# Editing a minibinder against an archaeal DNA-binding protein

A phenylalanine at the end of a short, glycine-flanked stretch of helix marks this site on a DNA-binding protein from Euryarchaeota. Nearby runs a second helix bearing both greasy and charged side chains. Nothing here was measured: all structures and outcomes come from computational prediction.

Target sequence: MKREVIIDTNGLMIPGQFGIDIFMELKRLGFDSYVVPRASVRELEKISTQGRGRDSTAAKIALSLLDRCTIVEKEGFADDVIMELATSKEDTVLTSDVELKKRLCSKGVSIVQLRERTHLSL

Starting minibinder, 92 residues: QSLEEELLELLREGGVDEEAIIEIFLKSLKAGNSPMFMIAYLILNFYEAGFSREELEEIADEMIREVENVKSEEDLYRLYEKYQRRVEEAEQ

Computed backbone of the complex, before any changes:
Amino acid sequence: MKREVIIDTNGLMIPGQFGIDIFMELKRLGFDSYVVPRASVRELEKISTQGRGRDSTAAKIALSLLDRCTIVEKEGFADDVIMELATSKEDTVLTSDVELKKRLCSKGVSIVQLRERTHLSL
Amino acid sequence: QSLEEELLELLREGGVDEEAIIEIFLKSLKAGNSPMFMIAYLILNFYEAGFSREELEEIADEMIREVENVKSEEDLYRLYEKYQRRVEEAEQ
Repeated sequence: MKREVIIDTNGLMIPGQFGIDIFMELKRLGFDSYVVPRASVRELEKISTQGRGRDSTAAKIALSLLDRCTIVEKEGFADDVIMELATSKEDTVLTSDVELKKRLCSKGVSIVQLRERTHLSL
Repeated sequence: QSLEEELLELLREGGVDEEAIIEIFLKSLKAGNSPMFMIAYLILNFYEAGFSREELEEIADEMIREVENVKSEEDLYRLYEKYQRRVEEAEQ
């Protein structure tokens, strides 16, 4: 059975920022389907061209990893799209954004997050 | 050709730039080769810290040899910490 996780912009930047294979970690946690909002792709494109240093590099890496993801074409700001996609405890989101986490937790949505700069956990 | 050989050839032949190192990084990640993913990430960090092509080659060869002795994820993480500390010391 396929289990999906929704990944926000900062989640896709983790491999370049911290040297962590998020797909291996997500597979370890039981996820084999990775979903990204189109708005997050646009944010990555902006960071890759307008960002500096490691952030620009991490965004370029993230854009190259999109072929491992399914892009959702819903319109709106990335956070709002994620809130529309993730509606219950059966849904999971990888995010480090404190405000998005609060909104998701209020709906019972499961959160995957980076711990100690070393690994992902529920 | 292995990713280890590809990295060493890249570093020996000159013309090393950030994009070439990123390509090895991406290939390692997509192949599920955790040791090479870590090595490529660290080489990118050493490159950003200003290490020369010859220094990068020496460090990559050293890491590739040490990875042969890794038996667990804990061993791999200790190896990562060892080299990441060297990067951080060089940036001070």

The binder meets the site mainly through helices 2 and 3. Each variant is compared with the parent sequence, the best design so far. Target residues are always labelled as such; all others are the binder's.

## L26V, F37Y and E48L

Q: Can I order these edits without worrying about losing binding?

A: Yes, binding is predicted to improve. On helix 2, V26 keeps target S64 but gives up target L65. On helix 3, Y37 keeps target D21 but leaves target G19 and I20, while L48 trades a salt bridge with target R54 for packing on target T57. E18 also gains a salt bridge with target K60. No single edit can take the credit, and all three enter the parent sequence.

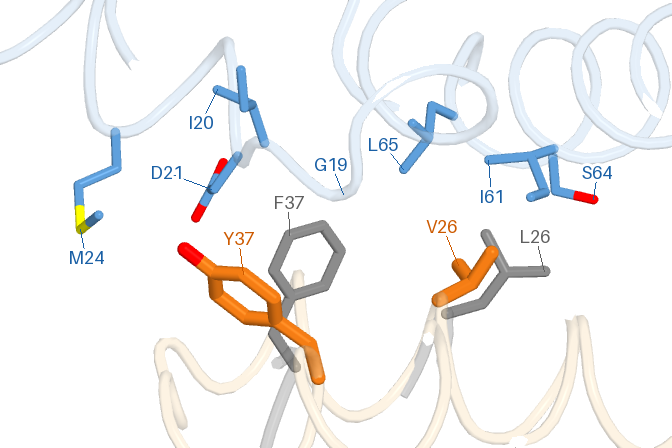
F37Y and L26V near target D21, S64 and L65, with old side chains gray, new ones orange and target residues blue. In every panel, a dashed line is a polar contact in that particular model; the text follows the consensus of the predictions, so the two can differ.

## L48T

Q: Might L48T be expected to bind more poorly?

A: Yes, poorer binding is expected. Leucine rests on target T57, whereas threonine only grazes it and target R54, probably because it is too short.

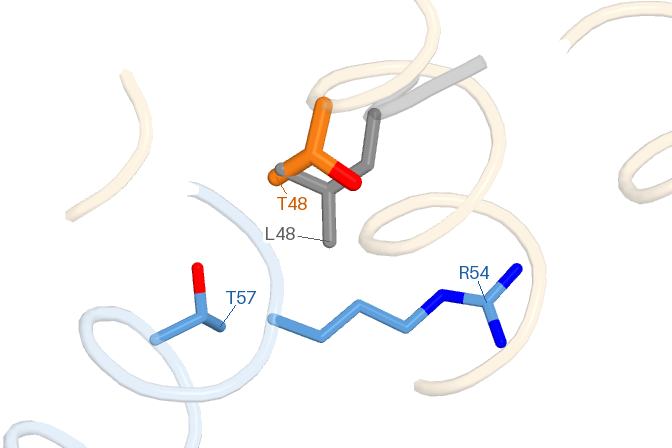
L48T beside target R54 and T57.

## L44E

Q: Any binding benefit from L44E?

A: None; it is a large predicted liability. Both side chains on helix 3 touch target T57, but E19 loses its salt bridge with target K60 and other helix 2 contacts loosen. A carboxylate may be costly where leucine offered a nonpolar surface.

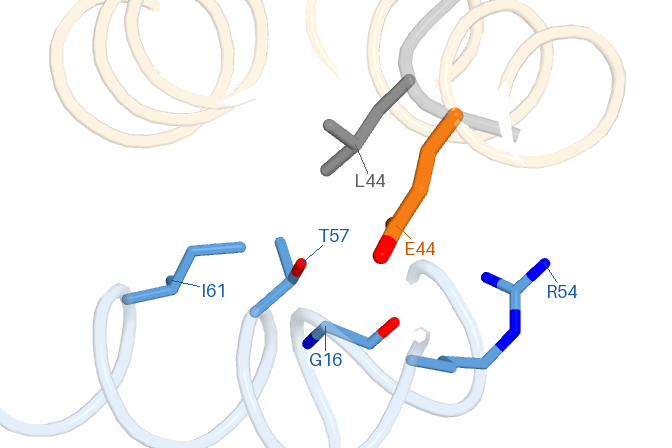
L44E among target G16, R54, T57 and I61.

## L48Y

Q: Would L48Y be preferred over the parent sequence?

A: No, the parent sequence is predicted to bind better. Tyrosine extends the packing to target G53 and R54 and hydrogen-bonds to target T57, but E18 stops packing on that threonine. Leucine's intermediate size seems the better fit.

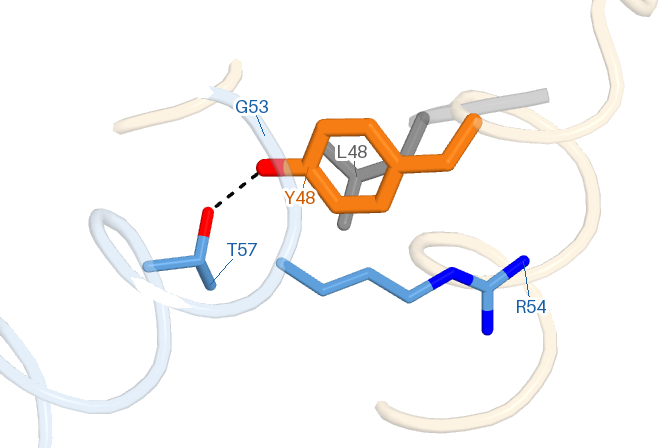
L48Y beside target G53, R54 and T57.

## F25H, L29F and Y37L

Q: Is this trio affinity-enhancing, affinity-reducing or neutral?

A: Strongly affinity-reducing, by prediction. On helix 2, H25 keeps target I61 but loses target P15, while F29 spreads beyond target D21 to target P15, F23 and L65. L37 still touches target D21. A more polar ring at 25 or crowding at 29 could be responsible.

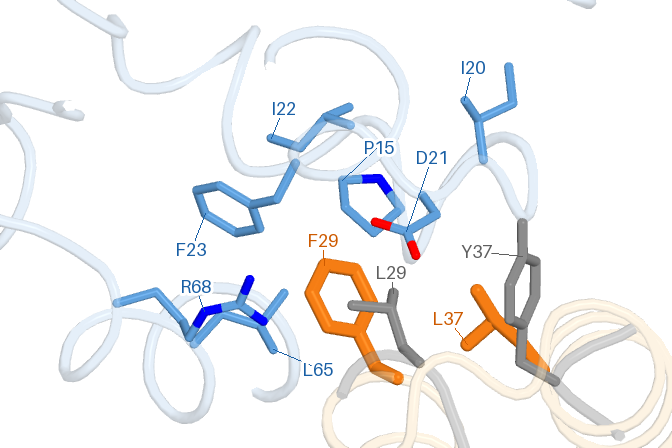
L29F and Y37L near target P15, D21, F23 and L65.

## E18W, E19Y and Y41I

Q: Can I order this set without risking binding?

A: No, predicted binding drops sharply, and the binder cannot be placed reliably. The edits remove both glutamates that pair with target K60, plus the helix 3 ring lying on target G16, F18 and G19. Either loss could matter.

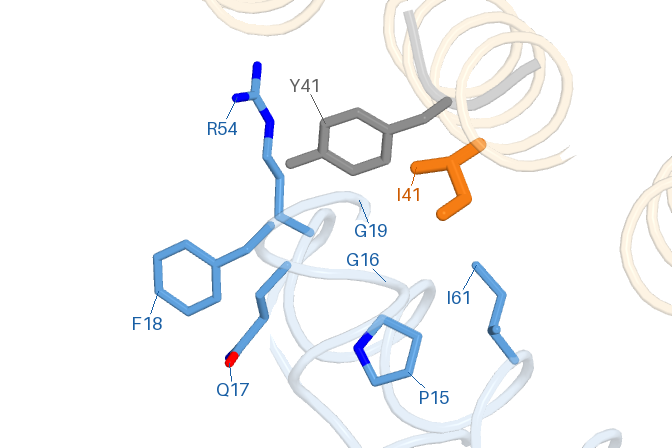
Y41I beside target G16, Q17, F18 and G19.

## E18A, V26I and Y41V

Q: Might this variant be expected to bind more poorly?

A: Yes, far poorer binding is expected, with no dependable docked structure. Alanine cannot reproduce E18's polar bonds to target T57 and K60, isoleucine adds bulk by target S64, and valine lacks Y41's flat face. Suspicion falls on position 41, though it is not isolated.

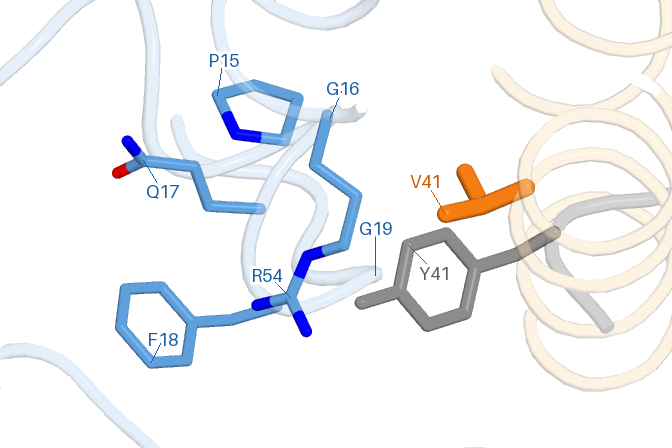
Y41V beside target G16, Q17, F18 and G19.

## Y41F

Q: Any binding benefit from Y41F?

A: Yes, a predicted benefit. Tyrosine's hydrogen bonds to the backbone of target Q17 and F18 disappear, yet phenylalanine lies along the whole stretch from target G16 to G19. Glycines leave backbone exposed to a flat ring, which apparently matters more than the hydroxyl. F41 joins the parent sequence.

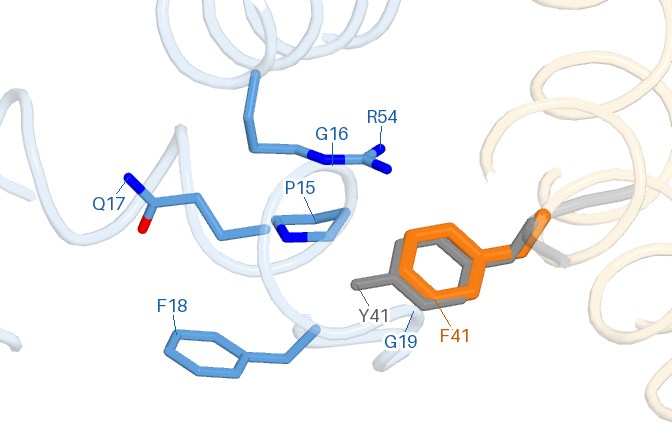
Y41F against target G16, Q17, F18 and G19.

## E19W, K30Y, L48W and Y77S

Q: Would this variant be preferred for engaging the target?

A: No, the prediction favors the parent sequence. W19 and Y30 replace salt bridges to target K60 and D67 with packing and a hydrogen bond, respectively. W48 hydrogen-bonds to target T57 but leaves target R54, and S77 drops a faint touch on target T118. Added ring surface may not repay the lost charge pairs.

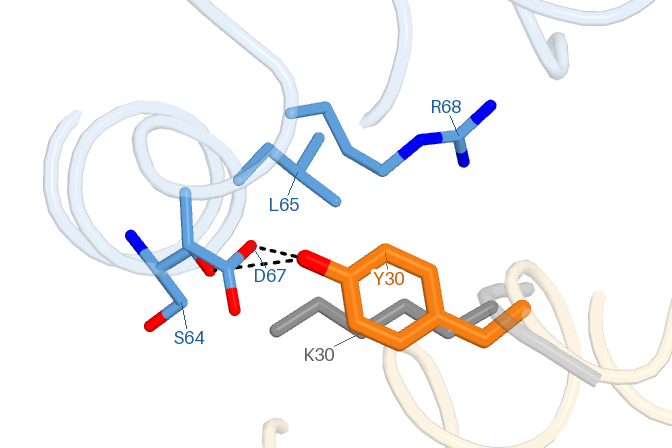
K30Y beside target S64, L65, D67 and R68.

## E18Q, L29R, Y37I and F41T

Q: Are these edits affinity-enhancing, affinity-reducing or neutral?

A: Heavily affinity-reducing in the model, which finds no trustworthy arrangement. Q18 lacks the charge to pair with target K60, both residues packing on target D21 change, and the ring over target G16 to G19 is gone. Their effects cannot be separated.

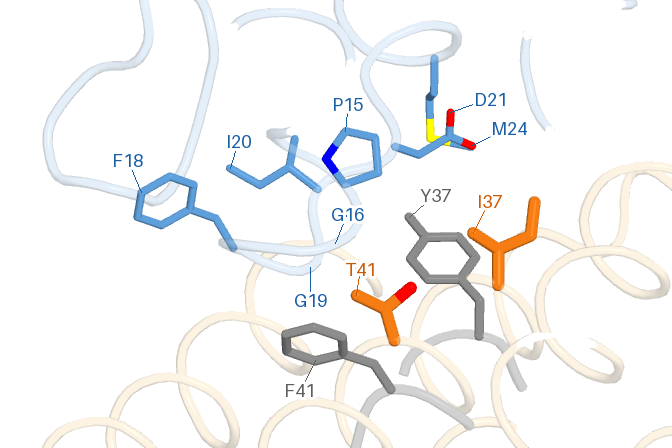
F41T and Y37I near target G16, F18, G19 and D21.

## E18S

Q: Can I order E18S without worrying about binding?

A: Yes, predicted binding holds about steady. Serine gives up the hydrogen bond to target T57 and the salt bridge with target K60, so these look dispensable, perhaps because E19 can also pair with that lysine. The parent sequence keeps E18.

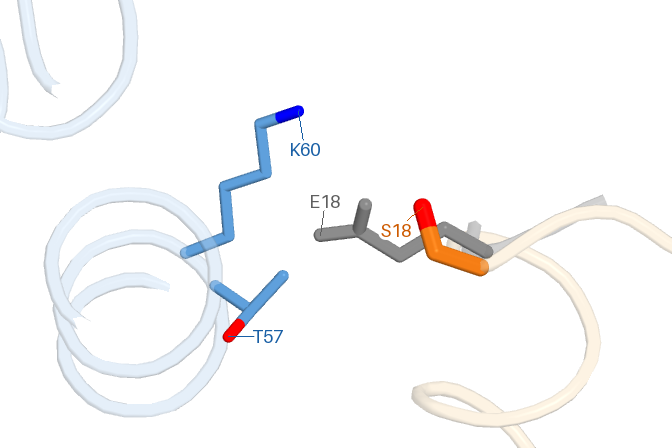
E18S beside target T57 and K60.

## F25Y, N45M, E73Q and Q84M

Q: Might this variant be expected to bind more poorly?

A: No, it is predicted to bind better. Y25 keeps its packing on target P15 and I61 and adds a hydrogen bond to the proline's backbone. On helix 3, M45 packs on target R54, where asparagine made a hydrogen bond. On helix 5, M84 brushes that arginine and Q73 has no lasting contact. Y80 also gains a hydrogen bond to target F18's backbone. The credit belongs to the group, which enters the parent sequence.

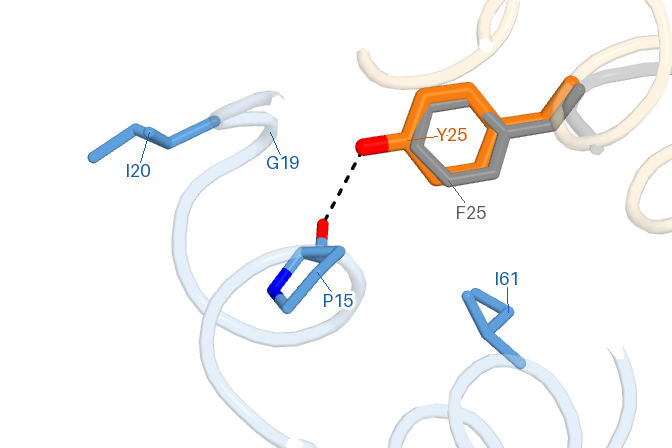
F25Y near target P15, G19, I20 and I61.

## Y77D

Q: Any binding benefit from Y77D?

A: No predicted benefit or harm. Aspartate abandons tyrosine's packing on target T118, suggesting that this helix 5 contact contributes little. Y77 stays.

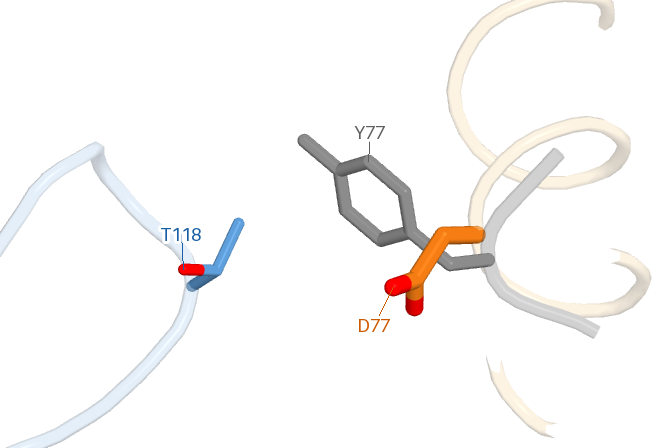
Y77D near target T118.

## L29Y

Q: Would L29Y be preferred over the parent sequence?

A: No, the parent sequence is predicted to bind far better. Leucine sits against target D21 and L65. Tyrosine also reaches target P15 and F23 and hydrogen-bonds to target D21 and nearby backbone, but Y25 loses its packing on target P15. The larger ring probably crowds its neighbor.

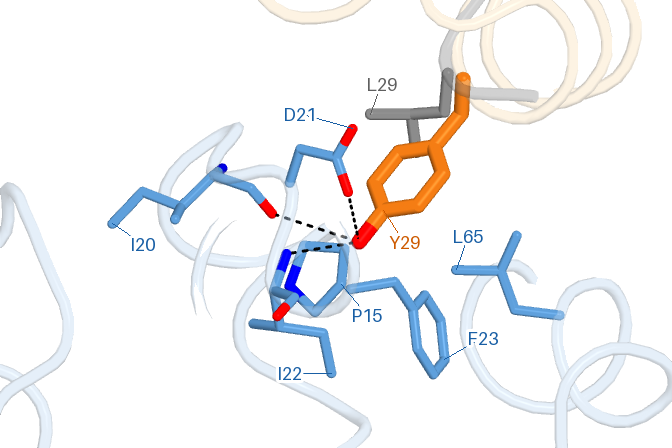
L29Y among target P15, D21, F23 and L65.

## E6Q, R53A and R78E

Q: Is this set affinity-enhancing, affinity-reducing or neutral?

A: Neutral, by prediction. These positions on helices 1, 4 and 5 have no persistent target contact before or after, which likely explains why their charges matter little. The edits are not kept.

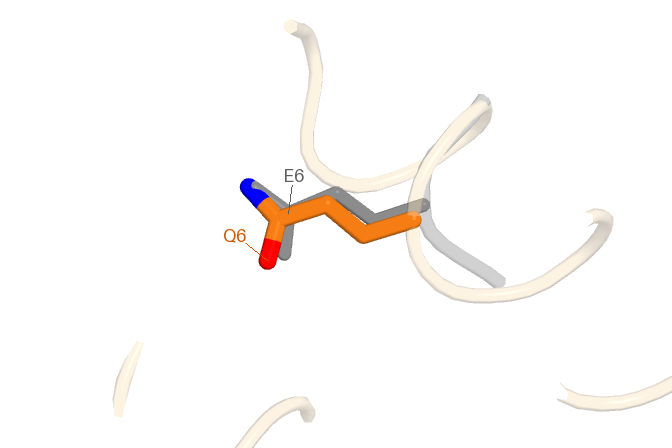
E6Q, with no target residue near enough to draw.

## Q1P

Q: Can I order Q1P without risking binding?

A: Yes, binding is expected to stay similar. Neither residue engages the target from the chain's tip, and Q1 stays.

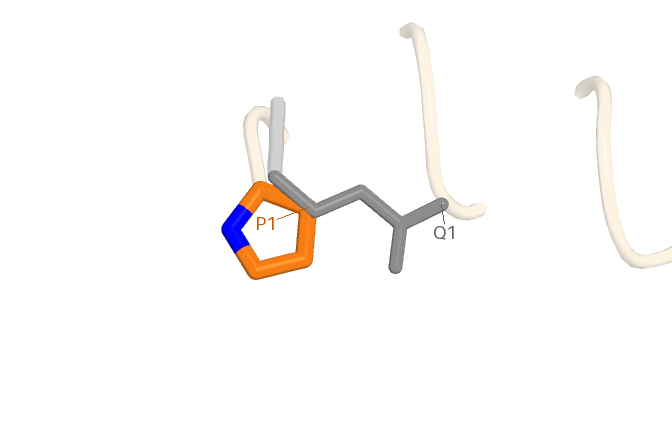
Q1P, with no target residue close by.

## E18Y, V26Q, Y37N and F41L

Q: Might this variant be expected to bind more poorly?

A: Yes, much poorer binding is expected. L41 leaves target G16 to G19 for target I61, Y18 only skims target K60 and I61, and I22 loses its packing on target T57, K60 and I61. New hydrogen bonds from Q26 to target S64's backbone and N37 to target D21 apparently cannot offset the shifted fit.

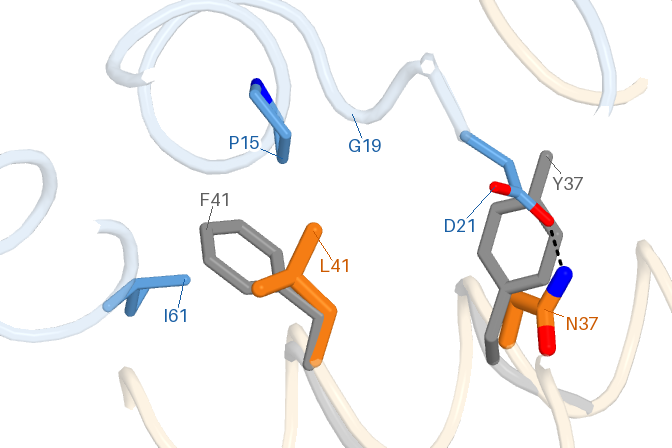
F41L and Y37N near target G19, D21 and I61, with the old binder overlaid on the new pose.

## E18R, L29V, K30L and Y37F

Q: Any binding benefit from these edits?

A: None; the predicted loss is large. R18 brings a like charge near target K60, V29 loses target D21, and L30 trades bonds to target S64 and D67 for packing on target R68. F37 regains target G19 and I20. Poorer charge matching is a plausible cause.

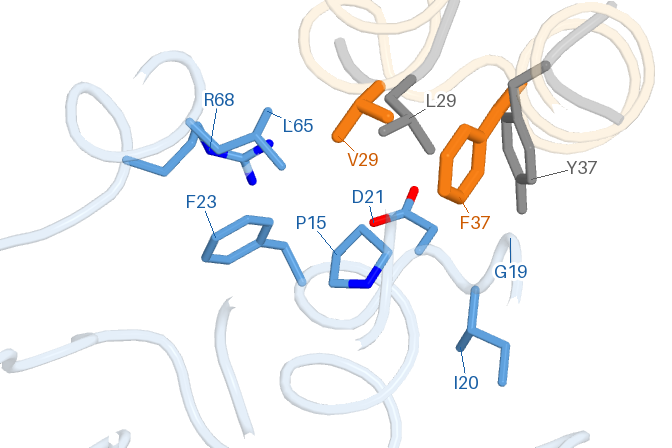
Y37F and L29V near target G19, I20, D21 and L65.

## A20R

Q: Would A20R be preferred over the parent sequence?

A: No, neither is predicted to bind better. Although on helix 2, neither side chain holds a target contact, so A20 stays.

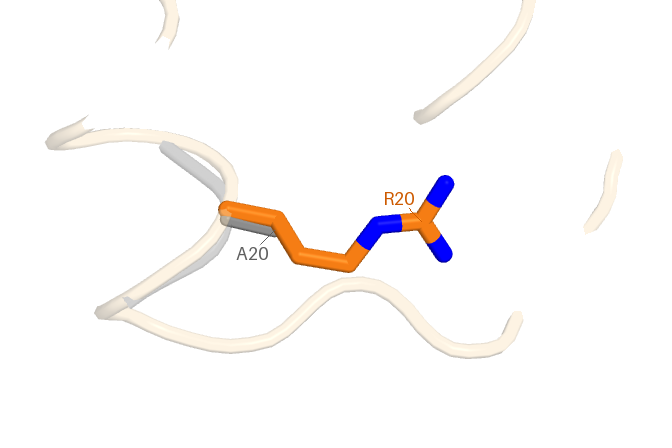
A20R, with no target residue in drawing range.

## The resulting design

The best design carries L26V, F37Y, E48L, Y41F, F25Y, N45M, E73Q and Q84M. It is predicted to bind far better than the start, with a confidently modelled interface.

Final sequence: QSLEEELLELLREGGVDEEAIIEIYVKSLKAGNSPMYMIAFLILMFYLAGFSREELEEIADEMIREVENVKSQEDLYRLYEKYMRRVEEAEQ

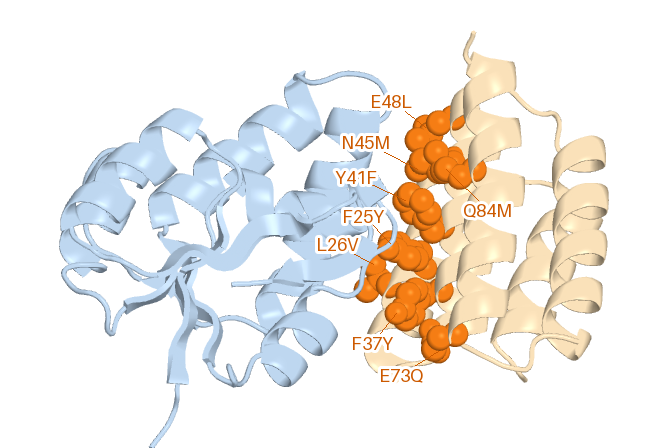
The final complex, with the target pale blue, the binder pale orange and side chains changed from the start as orange spheres.

## What this target wants

The predictions favor a flat ring at binder position 41 over target G16 to G19, preferably phenylalanine. Every non-aromatic replacement fares far worse, though always alongside other edits. They also favor leucine at 29 against target D21 and L65, and at 44 and 48 around target T57. I22 and Y25 cover target I61, with Y25 also bonding to target P15's backbone. Y25, V26, Y37 and M45 have support only as members of groups.

Around this core, the preferred designs offer glutamate to target K60 and lysine at 30 to target D67, although E18 alone is expendable, as is Y77. The predictions argue against an acid at 44, threonine or a large ring at 48, and a ring at 29, even when that ring adds contacts.